Q: The target is a DNA binding HTH domain-containing protein from Pseudomonadota.

Target sequence: MHFAERFSLGVTTPAKTVPVPDDQATLPKRLERYEASLIRETLAAHNGDVQQTLESLGIPRKTFYDKMQRHGINRSDYKSEA

Starting nanobody: QVQLVESGGGLVQAGGSLRLSCGASGTSSIPNLMGWYRQASGKQRELVASITRLGIIRYADSVKGRFTISRDNAKNTVYLQMNSLKPEDTAVYYCKALLELYYRLHPYWGQGTQVTVSS

In silico complex, binder last:
């Protein structure tokens, strides 16, 4: 049972569960994080409204949905508040 | 632990002004969004104003032109300038912040400050 033993060995150490600081991440990784962060906060600002969000971000609708999919961002997570 | 500390509430006559402040402590991160909600007695809590790190602002229709939201990212503080106050602005005002932790936005709330506008 090689897989069970590997899971029990705790391949992930406590030190490796700490997020990598931004100043140590590569530039492409930092940009990806910033892009996702901006999309999330803009969705939150508009209570999940896609039209208002893409207008605020200044990007076409198709581009917006492609970025949502790439970052795993779900608009329904931002619509629940009154 | 992240804490939101509100100040500036109180009693004011109709037509008067108040300035609310809310500081976020217990984090070095700049909140992705800060804002104000209010709840009048017997009503649902409603958005008053919100502002993102980049200055995207939203107001409830009922306060546009009278209220101004601003933030100071160096102090992790949000402000609400409330002018031309009306009795219907009477409510408990709650500060809200959204902070990104582990690639998710997490909401934090203050305990609320009472604003009472007398006629």
């Amino acid at each position: 049972m090689h897989f069970a033993e590997r899971f029990s060995l705790g391949v992930t150490t406590p030190a490796k569960t700490v997020p990598v600081p931004d100043d140590q991440a590569t530039l492409p990784k930092r940009l990806e994080r910033y892009e996702a962060s901006l999309i999330r906060e803009t969705l939150a600002a508009h209570n999940g409204d896609v039209q208002q969000t893409l207008e605020s971000l200044g990007i076409p609708r198709k581009t917006f949905y492609d970025k949502m999919q790439r970052h795993g961002i779900n608009r329904s997570d931002y619509k629940s508040e009154a | 632990q992240v804490q939101l500390v509100e100040s500036g509430g109180g009693l004011v006559q109709a037509g008067g002004s108040l300035r609310l402040s809310c500081g976020a402590s217990g984090t070095s991160s700049i909140p992705n969004l800060m804002g104000w909600y209010r709840q009048a007695s017997g009503k649902q809590r409603e958005l008053v104003a919100s502002i993102t790190r980049l200055g995207i602002i939203r107001y409830a229709d009922s306060v546009k032109g009278r209220f101004t939201i601003s933030r100071d990212n160096a102090k992790n503080t949000v402000y609400l300038q409330m002018n031309s106050l009306k009795p219907e602005d009477t409510a408990v005002y709650y500060c809200k912040a959204l902070l990104e932790l582990y690639y998710r936005l997490h909401p934090y709330w203050g305990q609320g400050t009472q604003v009472t506008v007398s006629s």

A: All structures and binding effects discussed here are computed predictions, not measurements.

Q: Do T52S, L54D and L105F together make this binder stickier?

A: No, it is predicted to be less sticky, so the starting design remains the parent, the best so far. There, binder L54 rests against target L38 and binder L105 against target R40, while binder T52 only grazes the surface. The mutant has no reliable pose. Placing a charge beside a leucine may be costly, but no single change can be blamed.

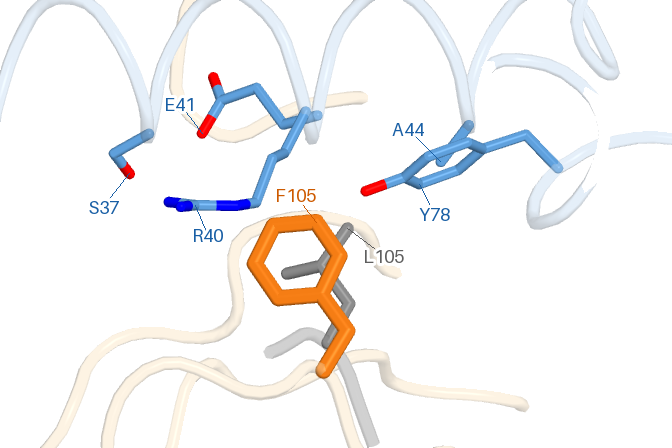
L105F overlaid on the parent's pose near target R40 and Y78, with the old side chain gray, the new one orange and target residues blue. Only one of the repeated predictions is pictured each time, with dashes for its possible hydrogen bonds; the discussion ignores those that don't recur across predictions.

Q: Is T52K with R53H enhancing, neutral or detrimental for affinity?

A: Detrimental, as modelled. Binder R53, in CDR2, makes a salt bridge to target E41 and a hydrogen bond to target S37. Histidine is shorter and mostly uncharged, and lysine may crowd position 52, though without a dependable pose both explanations are tentative.

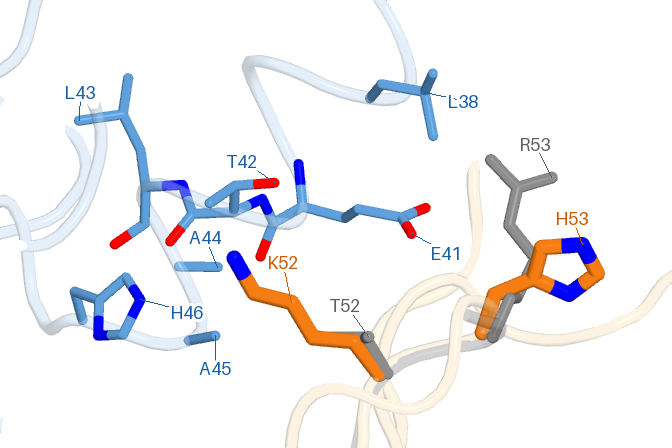
T52K and R53H overlaid on the parent's pose near target L38, E41 and A45.

Q: Would S29D, R58Q and Y102D hurt the binder's grip?

A: No, the predicted grip improves, and this mutant becomes the parent. Binder R58 only skims target H46, whereas Q58 hydrogen-bonds to it. Binder position 102 gives up its contact with target P19, and position 29 has no steady partner either way. Binder R53 also gains packing and a backbone hydrogen bond with target E41. The new bonds plausibly help, but the three changes share the credit.

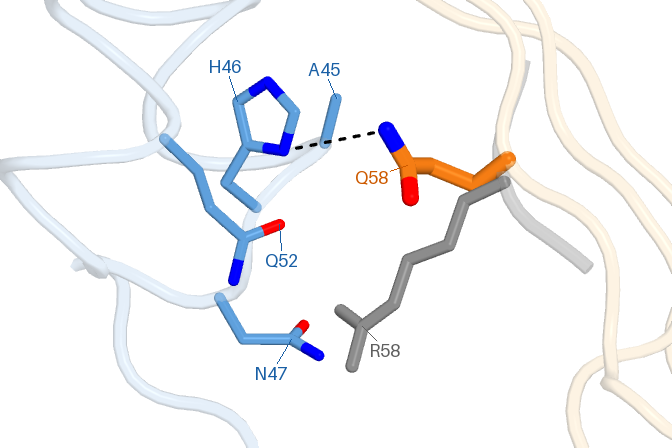
R58Q beside target A45, H46 and N47.

Q: Where does T52R with E100A land relative to the parent?

A: Far below it in predicted binding, with no trustworthy pose. Binder E100, in CDR3, hydrogen-bonds to target S37 and forms a salt bridge with target R40, neither of which alanine's side chain can do. Arginine may also be too large where binder T52 lies against target E41.

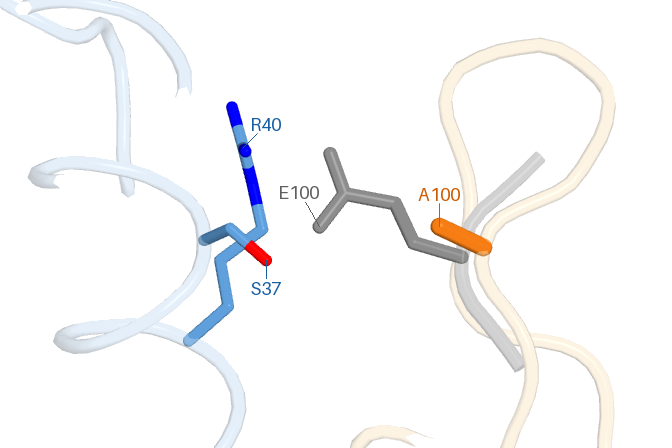
E100A overlaid on the parent's pose near target S37 and R40.

Q: Does Y103E make the binder stickier?

A: Yes, it is predicted to be stickier, and the change is kept. This CDR3 position loses the tyrosine's contact with target R33 but retains its backbone hydrogen bond to target R40. Glutamate adds packing and a salt bridge with that same R40, so a second acid seems to suit this positive patch.

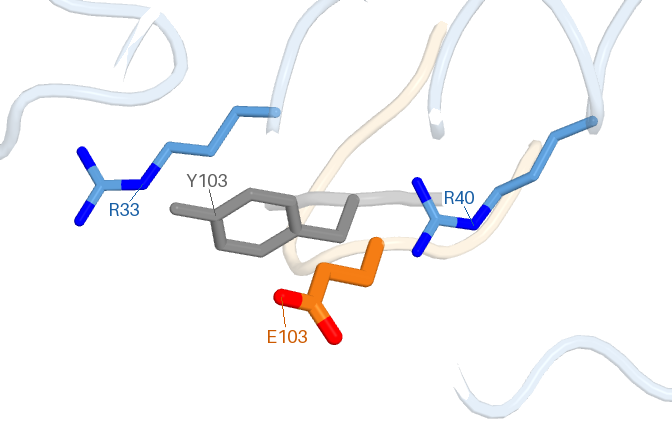
Y103E with target R33 and R40.

Q: How would you classify the effect of L101I on affinity?

A: Neutral in the prediction, so the parent stays. Neither side chain makes lasting contact with the target from this CDR3 position, which probably explains the indifference.

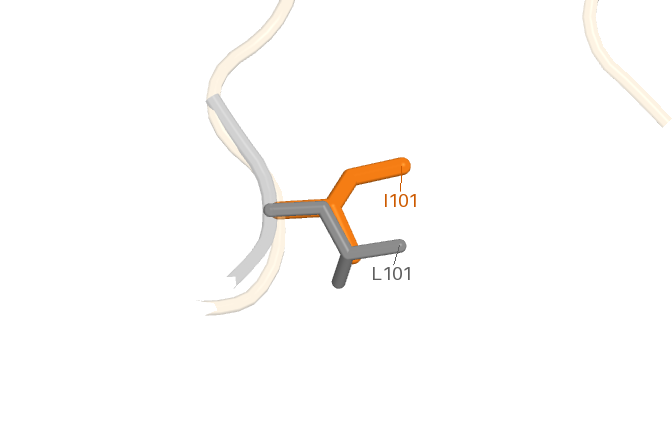
L101I, with the parent overlaid on the new pose and no target residue near enough to draw.

Q: Would N32R hurt the grip?

A: Yes, it is expected to weaken binding greatly. Binder N32, in CDR1, hydrogen-bonds to target S37 and E41, and the mutant cannot be placed with confidence. Binder R53 already engages both residues, so a second arginine may bring crowding and charge repulsion.

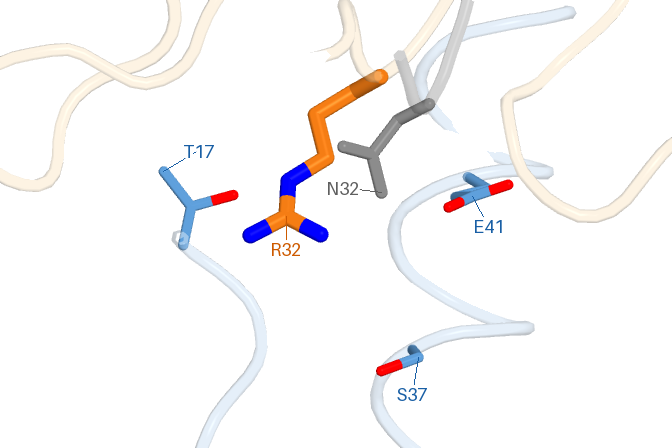
N32R near target T17, S37 and E41.

Q: Where does the mutant with L33D, L101Q and E103Q land?

A: Far below the parent, by prediction, and its pose is uncertain. Binder L33 covers target A45, a nonpolar spot where aspartate would also sit near the negative target E41. E103Q removes the charge behind a salt bridge to target R40. Either could matter, while L101Q alters a position with no steady contact.

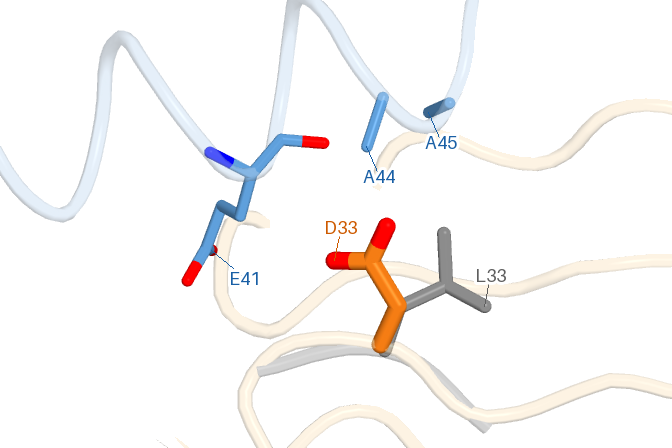
L33D overlaid on the parent's pose near target E41, A44 and A45.

Q: Is the binder stickier with R53Y?

A: No, it is modelled as far less sticky, with no convincing pose. Tyrosine cannot reproduce the arginine's salt bridge to target E41, and its rigid ring may fit poorly against the helix.

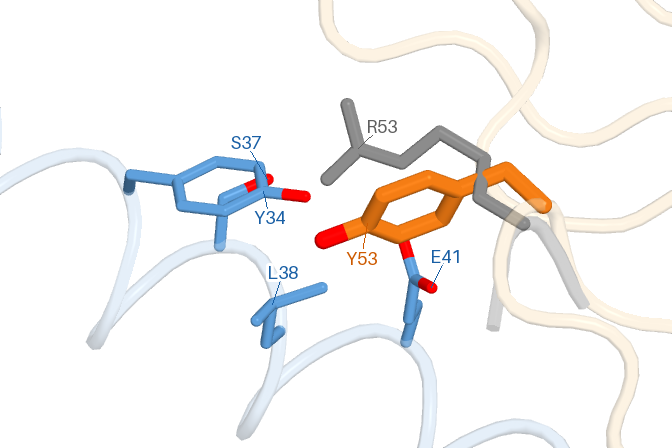
R53Y overlaid on the parent's pose near target Y34, S37, L38 and E41.

Q: Is R53T enhancing, neutral or detrimental?

A: Enhancing for predicted affinity, and it enters the parent. The salt bridge to target E41 and the bond to target S37 go, but threonine hydrogen-bonds to E41 while keeping the packing and backbone bond there. The pose shifts, and binder L54 gains its own backbone bond to target E41. A compact polar residue may let CDR2 settle around that glutamate.

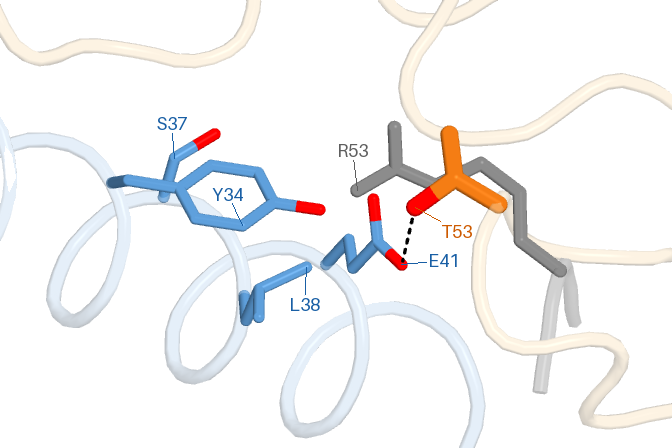
R53T near target S37, L38 and E41.

Q: Would L105S loosen the binder's hold?

A: Yes, computed binding falls sharply, and no clear pose emerges. Binder L105, in CDR3, nestles against target R40 and Y78. Serine is probably too small and polar to cover the arginine's stalk and the aromatic ring.

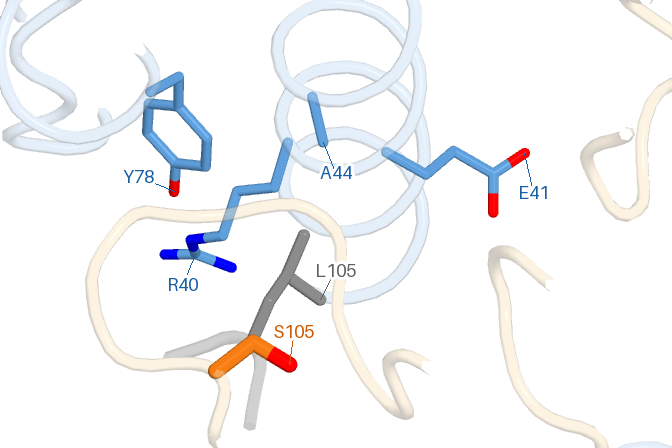
L105S overlaid on the parent's pose near target R40 and Y78.

Q: Where does E100Y stand against the parent?

A: Far below it in the predictions, without a reliable pose. Binder E100 bonds to target S37 and pairs with the charge of target R40. Tyrosine adds bulk and, like the earlier alanine, lacks the charge, which suggests that the acid matters.

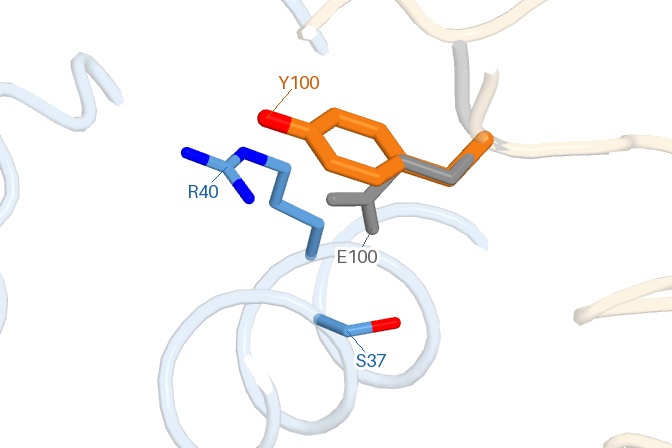
E100Y overlaid on the parent's pose near target S37 and R40.

Q: Do N32R and I56V together make the binder stickier?

A: Yes, the pair is predicted to be stickier and is carried forward. Binder R32 trades asparagine's hydrogen bonds for a salt bridge to target E41, lying against it and target S37. Binder V56 still touches target S56 but loses target T42. As the pose shifts, binder T52 gains a hydrogen bond to target E41, and binder E103 regains a salt bridge to target R40.

N32R alone fares badly with binder R53 present, so R53T may have made room for it. A contribution from I56V cannot be excluded.

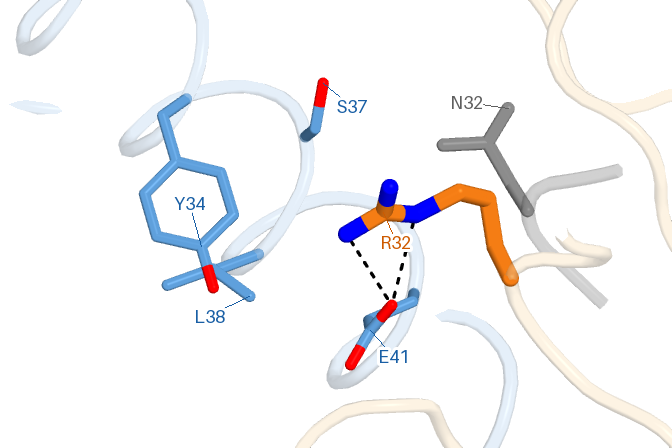
N32R near target Y34, S37, L38 and E41.

Q: How would you classify L54F with L98Y?

A: Detrimental to modelled affinity. Binder F54 contacts target L38 and E41 but lacks the leucine's backbone bond to E41, while binder position 98 still only brushes target A44. The pose moves: binder L33 gains a backbone bond to target E41, but binder T52 loses its bond there and binder E103 its bridge to target R40. The larger rings may nudge the loops out of register.

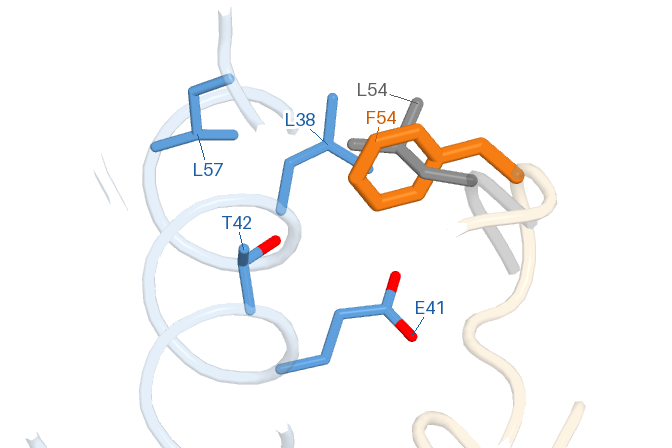
L54F near target L38, E41, T42 and L57.

Q: Would R32W with T53V hurt the grip?

A: Yes, predicted binding is much weaker, and the pose is unresolved. Tryptophan removes the charge that pairs with target E41, and valine removes the hydroxyl available to bond with it. Their separate costs are unknown.

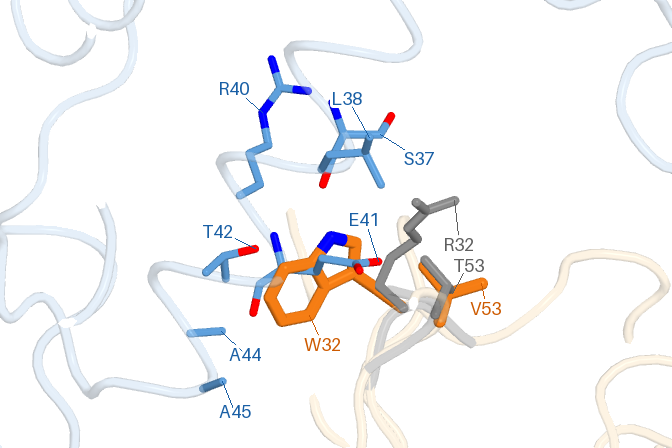
R32W and T53V overlaid on the parent's pose near target S37, L38 and E41.

Q: Where does L33I with T53S land?

A: Far below the parent, as computed, with no dependable pose. Binder L33 lies on target A44 and A45, and binder T53 bonds to target E41. Isoleucine stays nonpolar and serine keeps a hydroxyl, so the contacts do not readily explain so large a drop. Exact shape may matter at either position.

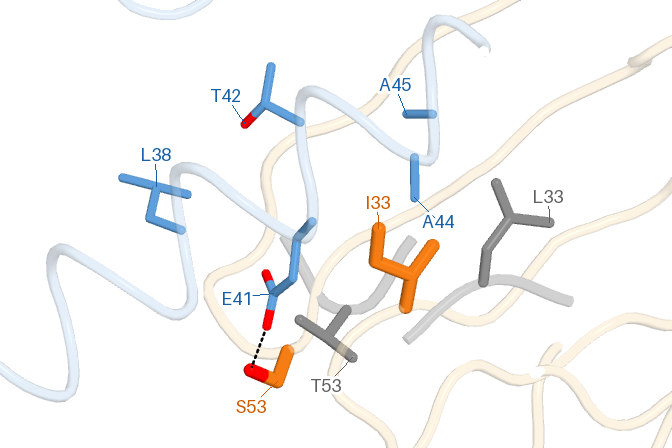
L33I and T53S near target E41, A44 and A45.

Q: Does T53I make the binder stickier?

A: No, it is expected to be far less sticky, and its placement is uncertain. Isoleucine branches like threonine but is larger and has no hydroxyl to offer target E41, so branching alone seems insufficient.

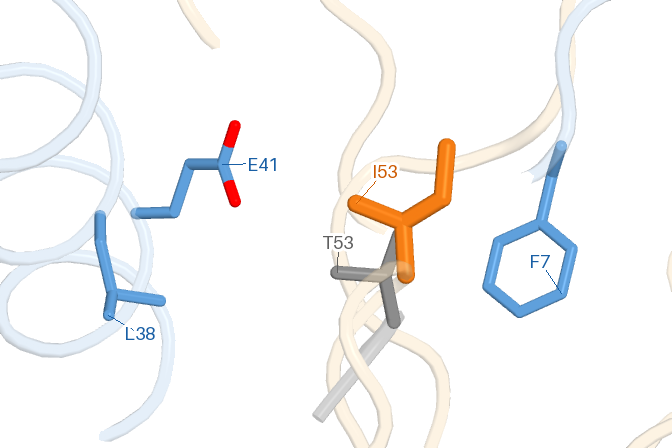
T53I near target F7, L38 and E41.

Q: Which design is best overall?

A: The one carrying S29D, N32R, R53T, I56V, R58Q, Y102D and Y103E. It is predicted to bind far better than the start, with a confidently modelled interface.

Its sequence: QVQLVESGGGLVQAGGSLRLSCGASGTSDIPRLMGWYRQASGKQRELVASITTLGVIQYADSVKGRFTISRDNAKNTVYLQMNSLKPEDTAVYYCKALLELDERLHPYWGQGTQVTVSS

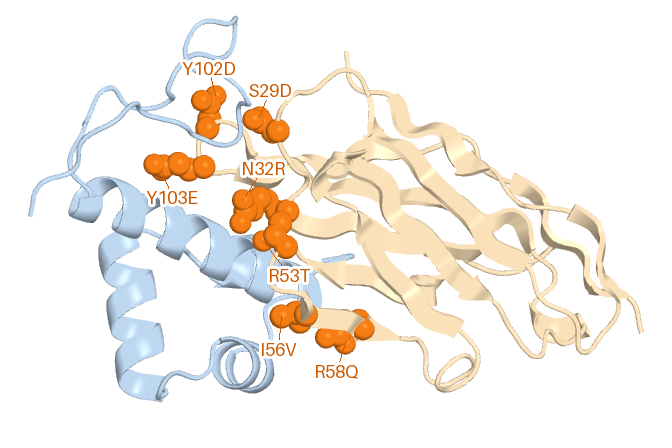
The whole final complex, with the target pale blue, the binder pale orange and side chains that differ from the start as orange spheres.

Q: What does this target want from a binder?

A: The predictions favor a binder that engages the neighboring opposite charges of target R40 and E41. Around E41, they favor the binder's positive R32, the hydroxyls of T52 and T53, and backbone bonds from positions 53 and 54. Facing R40, they favor acids at binder positions 100 and 103, with E100 also bonding to target S37.

Binder leucines supply the surrounding packing: L33 on target A44 and A45, L54 on target L38, and L105 on target R40 and Y78. Binder V56 against target S56 and binder Q58 bonded to target H46 complete the interface.

The predictions argue against losing the acid at binder position 100, putting serine at 105, placing tyrosine or isoleucine at 53, or having arginines at both 32 and 53. Acids at 33 or 54 and long basic residues at 52 also look unfavorable, though that evidence comes only from combined changes.